A phenylalanine on a beta strand lies at the heart of this binding site, with other nonpolar side chains, several glutamates and accessible backbone around it. It belongs to the target, a bacterial BrnT family toxin.

Target sequence: MRFEWDENKAESNFLKHGIQFEEAVTVFADPYLMFTEDSSHSQGEEREWAIGEMEDGSIVVVVFTMRGERIRIISARKATKRECQEYESGI

The starting design, a 94-residue minibinder: HKKDSLIKNTSFIIRWVPKASKSKKILAFVMIQLRLVGGNAKKWLASTKNPKNKKYLRKVISLIDQSLSAFSNKDFKKAKKKLKEAKKTMKKLQ

The predicted pose of the binder on its target:
Amino acid sequence: MRFEWDENKAESNFLKHGIQFEEAVTVFADPYLMFTEDSSHSQGEEREWAIGEMEDGSIVVVVFTMRGERIRIISARKATKRECQEYESGI
Amino acid sequence: HKKDSLIKNTSFIIRWVPKASKSKKILAFVMIQLRLVGGNAKKWLASTKNPKNKKYLRKVISLIDQSLSAFSNKDFKKAKKKLKEAKKTMKKLQ
């Protein structure tokens, strides 16, 4: 599976959250990656959440959608304490 | 919770069945994710002491295997049906 993103969004995401999208996509190699629906208003929008561990050990939330045959990364941030607990409870 | 993780990941796969029916790359991705769900169910089966969980996890694993076979045969209707049955069975886990 191939990944894509808007480079301007990748830059703003890094300035805001300190996470590079190149690193964030490594969560898709995590066997415990957990998909969840966007809890906000995703009506008509097919955005997906994934919470998982990056190669550096950080637990992150990645928001993504399907674009053609590629996964488009929309945002990536560190998981909150509650989100980490939820992720770890699934291992 | 292991139950919630199984259910959430199965629900993700169900949502992507229509996309998988139209793209070999998406189908491959979905089948990888489904194999991981099956693997996590097998790990839980190996570790649980609860006899009801053992029974339900064996059923979940069987349904996931049937769904994988259906995906391989491009029978997306059957693949989705087996996933929905697996999800219902997962809800009975403790």

That phenylalanine is the target's F35, and the binder meets it with N9 and F12 from helix 1 and Q33 from helix 2. Each round below compares a variant with the baseline, meaning the best design so far. All structures and outcomes are model predictions, untested by experiment.

## Round 1: K24E

K24E, at the start of helix 2, is favored by the calculation and becomes the baseline. Neither lysine nor glutamate holds a steady contact with the target, so contacts don't explain the gain. One possibility is that a negative charge suits the helix's N-terminal end.

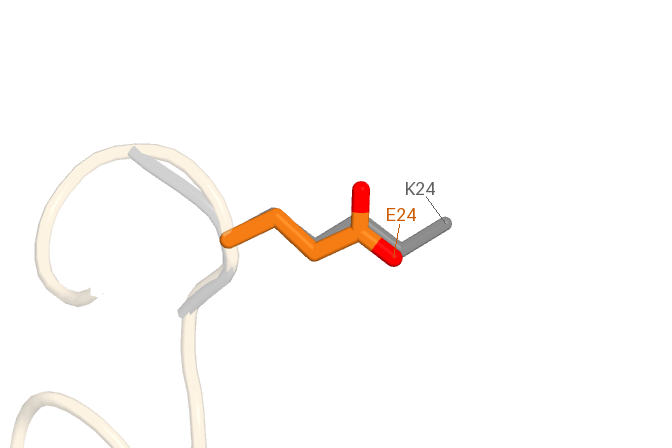
K24E, with the old side chain gray and the new one orange; target residues, blue in these close-ups, are too distant to appear here. Each close-up shows one of several predicted models, with close polar atoms joined by dashes; the text follows the consensus of the predictions, so the two can differ.

## Round 2: F29W

F29W, in helix 2, is strongly disfavored, and the baseline stands. Phenylalanine rests against the target's M1, F28 and I71. Tryptophan keeps M1 and F28 but trades I71 for F35, while the binder's K8 and N9 lose their packing against target M34 and F35, respectively. The larger ring may fit this nonpolar patch poorly enough to unsettle the other helix.

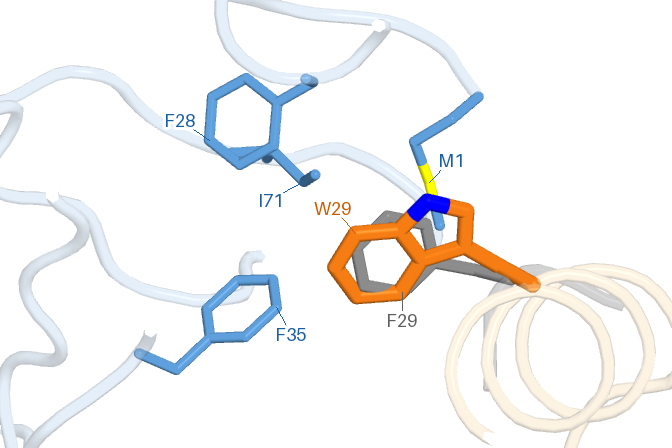
F29W among target residues M1, F28, F35 and I71.

## Round 3: H1S + I32F

H1S + I32F is strongly favored by the calculation, and both changes carry forward. At the binder's N-terminus, serine makes the same backbone hydrogen bond to target S89 as histidine did. In helix 2, I32 has no steady partner and its replacement only grazes target F28, while binder I26 gains contact with target E69. These modest shifts hardly explain so large a gain, and neither change can take the credit alone.

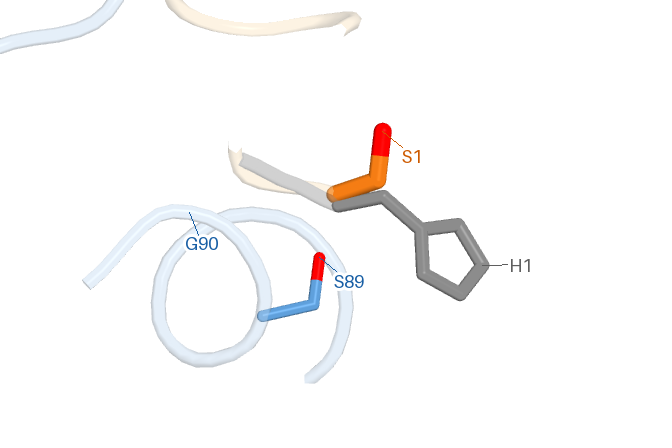
H1S beside target residues S89 and G90.

## Round 4: F12Q

With F12Q, in helix 1, the design is heavily disfavored, so phenylalanine stays. Its ring lies against the target's F35, E48 and F64, whereas the glutamine variant cannot be placed reliably on the target. A flexible, polar amide is probably a poor substitute for a flat ring among aromatic neighbors.

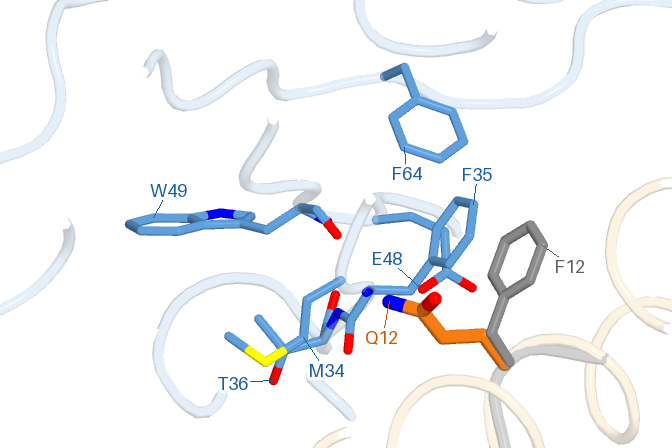
F12Q laid onto the baseline's pose, with target residues including F35, E48 and F64.

## Round 5: N9L + F12D + S23Y

N9L + F12D + S23Y is disfavored by a wide margin and is set aside. In the baseline, N9 hydrogen-bonds to the backbone of target L33 and F35, F12 occupies the aromatic patch, and S23, in the loop between the helices, bonds to target E69. The variant has no dependable predicted placement. Leucine's side chain cannot form asparagine's bonds, and aspartate brings charge near target E48, but the individual effects cannot be separated.

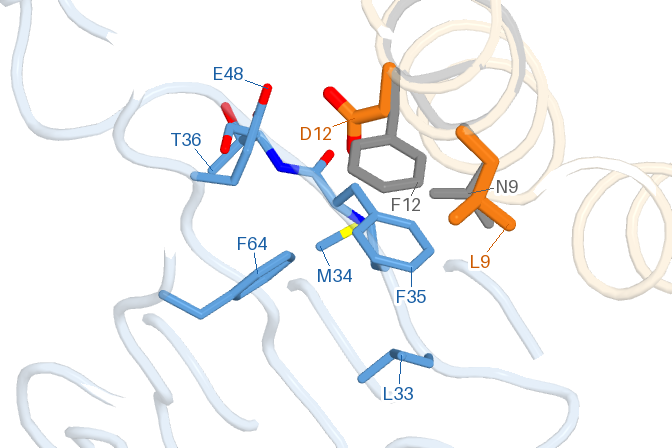
N9L + F12D overlaid on the baseline's pose, near target residues including L33, F35, E48 and F64.

## Round 6: N40F

N40F, in helix 2, is neither favored nor disfavored, and the baseline keeps N40. Phenylalanine gives up the hydrogen bond to the backbone of target P31, stays against Y32 and reaches G90. Hydrogen bonds from binder K2 to target S89 and from binder S23 to target E69 also disappear. The added packing may roughly offset the polar losses.

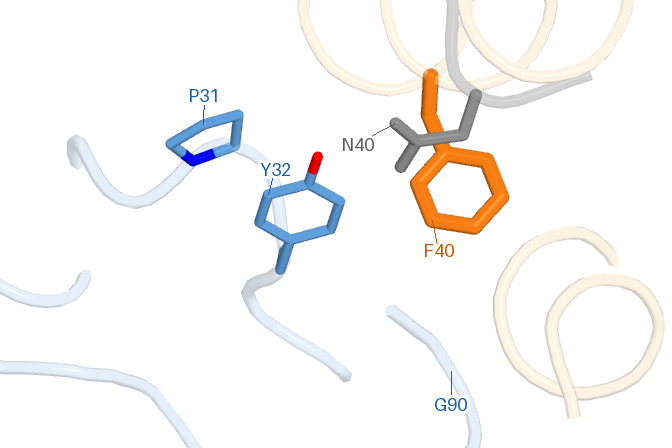
N40F with target residues P31, Y32 and G90.

## Round 7: K25G

K25G, early in helix 2, is favored by the calculation and joins the baseline. Lysine sits near the target's R2, positive charge beside positive charge. Glycine removes that pairing, and its backbone hydrogen-bonds to target E69, as does that of binder E24. Binder K2 gains packing against target I91, while binder S23 and I26 stop leaning on E69. Less repulsion and a closer backbone approach are both plausible reasons.

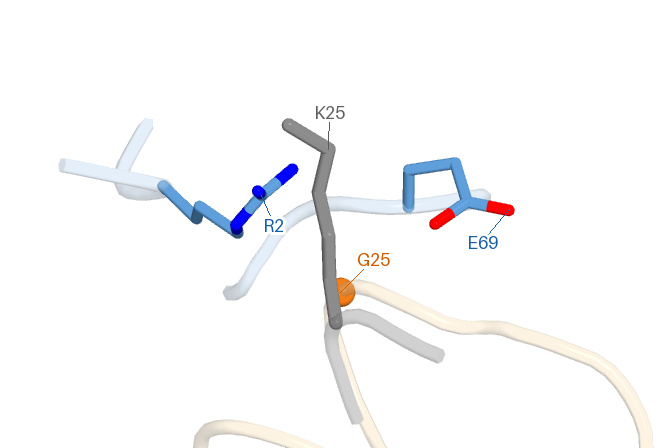
K25G alongside target residues R2 and E69.

## Round 8: S23H

The loop change S23H comes out about level with the baseline and is not kept. Histidine preserves serine's hydrogen bond to target E69 and adds packing against M66, G68 and E69, while binder F32 picks up target M1. The extra contacts bring no clear benefit, a reminder that touching more surface need not improve a design.

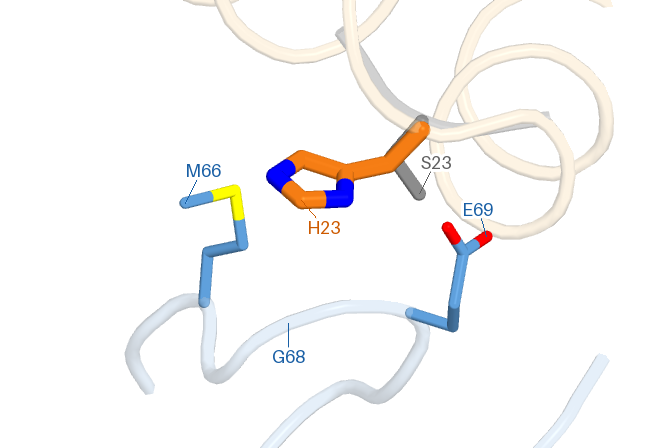
S23H next to target residues M66, G68 and E69.

## Round 9: K2R

K2R, at the start of helix 1, makes little difference to the calculation, so lysine remains. Arginine still lies against target I91 but lacks the hydrogen bonds K2 makes to the backbone of target S89 and I91. Those bonds may contribute little, with either long, positive side chain serving about equally well.

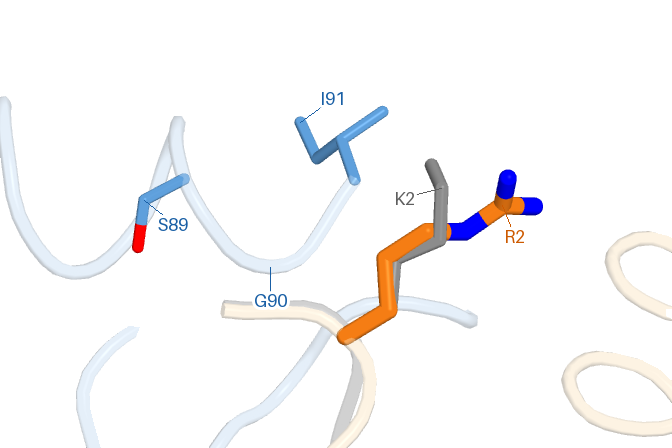
K2R with target residues S89, G90 and I91.

## Round 10: K8S + I13F + W16S

K8S + I13F + W16S, all in helix 1, is favored and becomes the new baseline. Position 8 exchanges packing against target M34 and a salt bridge with E86 for a hydrogen bond to the backbone of F35. Position 13 has no steady target contact before or after. At position 16, serine retains target M66 but loses tryptophan's contacts with E48 and F64.

Elsewhere, binder F12 now reaches target M66, and binder K19 and S23 bond to the backbone of target M66 and G68, respectively. Binder N9 loses its packing against F35. Smaller side chains may let the helix settle better against the strands, though no single change is isolated.

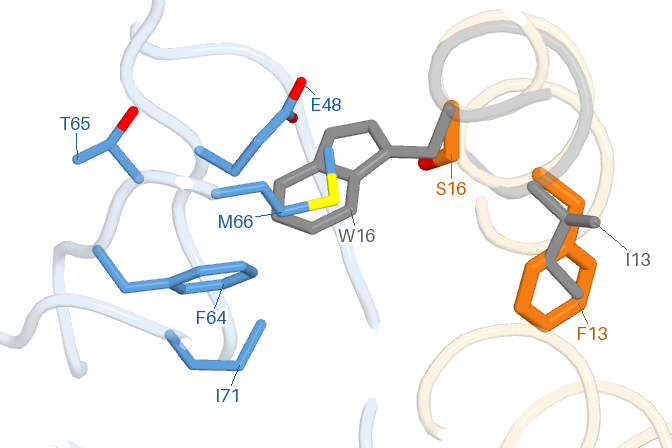
W16S + I13F with target residues E48, F64, T65, M66 and I71.

## Round 11: K2M + N9L + Q33V

K2M + N9L + Q33V is sharply disfavored by the calculation, leaving the baseline as it is. Each original residue hydrogen-bonds to the target's backbone: K2 at I91, N9 at L33 and F35, and Q33 at F28. The nonpolar replacements lack the groups for such bonds, and the model finds no convincing binding arrangement. Losing these polar anchors is a likely cause, although their separate shares are unknown.

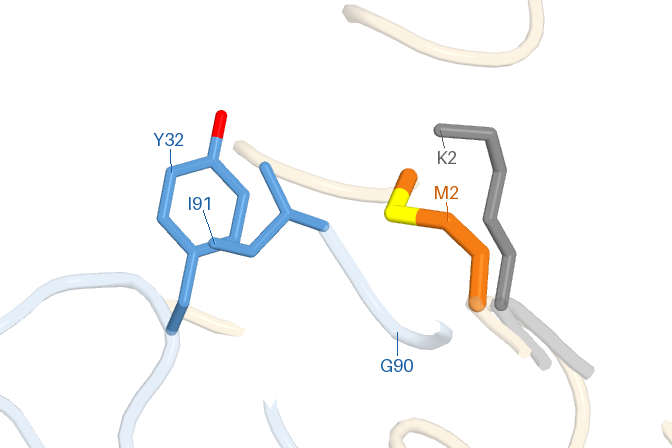
K2M laid onto the baseline's pose, with target residues Y32, G90 and I91.

## Round 12: K22F + E24P + A28E

For K22F + E24P + A28E, the calculation shows no real preference, and none is adopted. At the end of helix 1, position 22 only brushes target E69 with either side chain, as position 28 in helix 2 does target M1. Proline, which has no backbone NH, loses E24's hydrogen bond to target E69. It often suits the first turn of a helix, which might compensate.

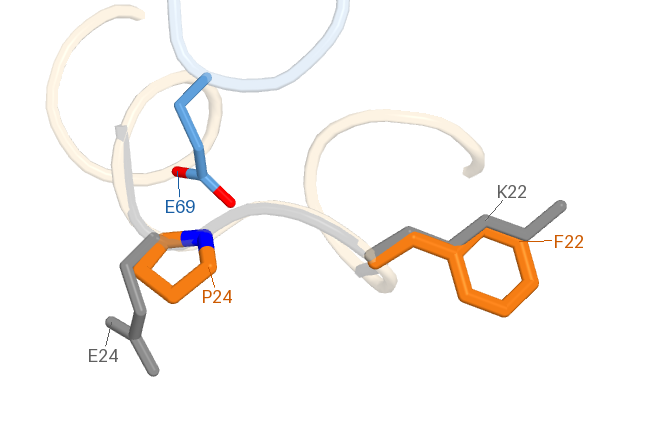
E24P + K22F near target residue E69.

## Round 13: A28Y

A28Y is essentially a tie, so alanine stays. It makes glancing contact with target M1, and tyrosine finds no lasting partner. This helix 2 position appears peripheral, with little for a large ring to gain.

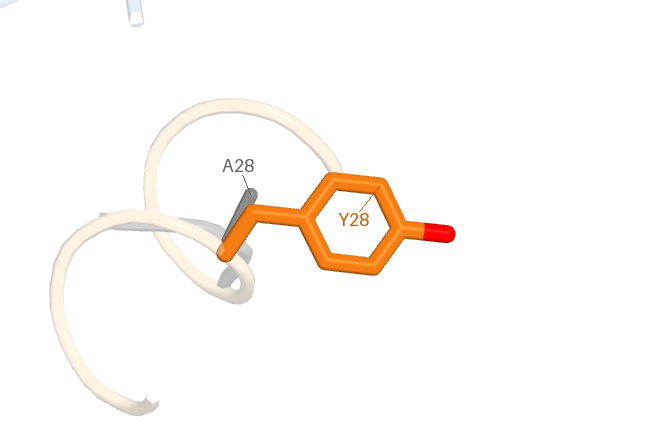
A28Y, with no target residue close enough to be drawn.

## Round 14: N9L + I26V

N9L + I26V is strongly disfavored and goes no further. In the baseline, N9 bonds to the backbone of target L33 and F35, while I26 in helix 2 rests against target M66 and R70. How the variant would sit is uncertain. Every combination containing N9L fares this way, which casts suspicion on losing the asparagine. Still, N9L is never tried alone, and the shorter valine could also cost packing.

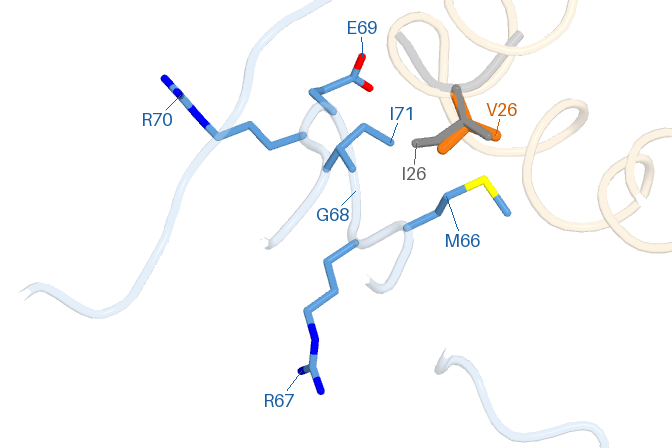
I26V superimposed on the baseline's pose, with target residues M66 through I71.

## Round 15: F12Y + R15L + K19R

F12Y + R15L + K19R, along helix 1, is heavily disfavored by the calculation and is dropped. Tyrosine gains a hydrogen bond to target E48 but loses F64 and M66. Leucine forfeits R15's salt bridges with target E37 and E48. At position 19, the salt bridge moves from target E46 to E48, and contact with M66 vanishes. Binder S16 also loses M66, though binder F29 gains it. Both poorer packing and lost charge pairing could contribute.

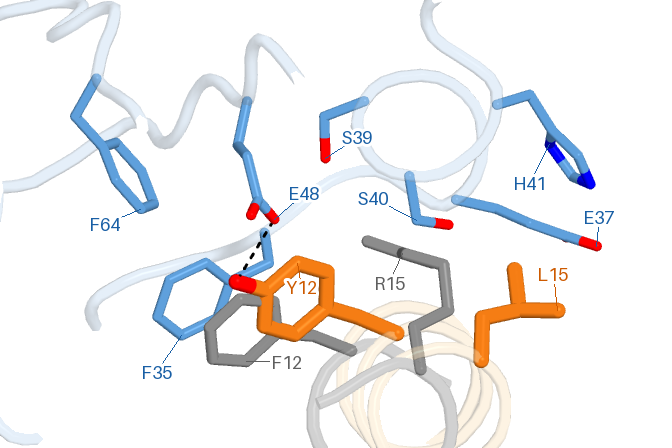
F12Y + R15L with target residues including F35, E37, E48 and F64.

## Round 16: E24D

E24D leaves the calculated standing about the same, and glutamate is retained. Both residues hydrogen-bond to target E69 through their own backbone and carry the same charge, which probably explains why side-chain length matters little here.

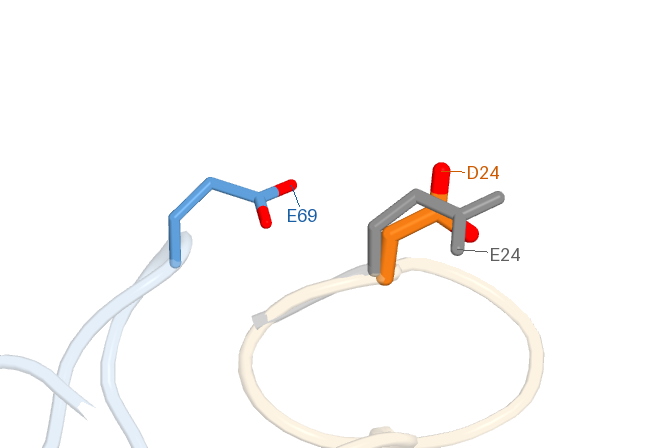
E24D beside target residue E69.

## What this target wants

The best design is the baseline set in round 10, which the calculation strongly favors over the start. It carries H1S + K8S + I13F + W16S + K24E + K25G + I32F.

Its sequence: SKKDSLISNTSFFIRSVPKASKSEGILAFVMFQLRLVGGNAKKWLASTKNPKNKKYLRKVISLIDQSLSAFSNKDFKKAKKKLKEAKKTMKKLQ

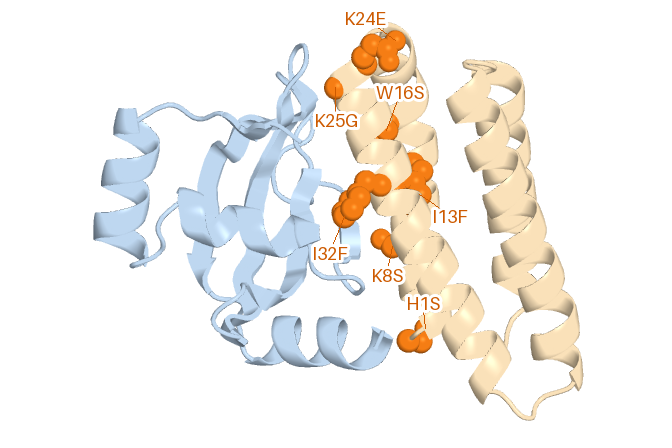
The whole final complex, with the target pale blue, the binder pale orange and side chains that differ from the start as orange spheres.

The predictions most clearly favor phenylalanine at binder positions 12 and 29. F12 covers the target's F35, E48, F64 and M66, while F29 meets its M1, F28, F35 and I71. Glutamine at 12 and tryptophan at 29 are each very costly alone, suggesting that both nonpolar character and size matter. Binder I26 and L36 supply further packing.

Around that core, the predictions favor polar side chains that reach the target's backbone, notably binder N9 and Q33, and positive R15 and K19 facing the target's E37, E48 and E46. Small serines at binder positions 8 and 16 also belong to a favored variant. All of this evidence comes from combined changes, so it is less certain for any one position.

At the start of helix 2, the predictions favor an acidic residue at 24 and glycine at 25, with the binder's backbone bonding to target E69. Extra bulk at binder positions 23, 28 or 40 brings no clear predicted gain. The things to avoid are lysine beside the target's R2, disturbing either core phenylalanine, and stripping away the polar groups that meet the target's L33 to F35 strand and its glutamates.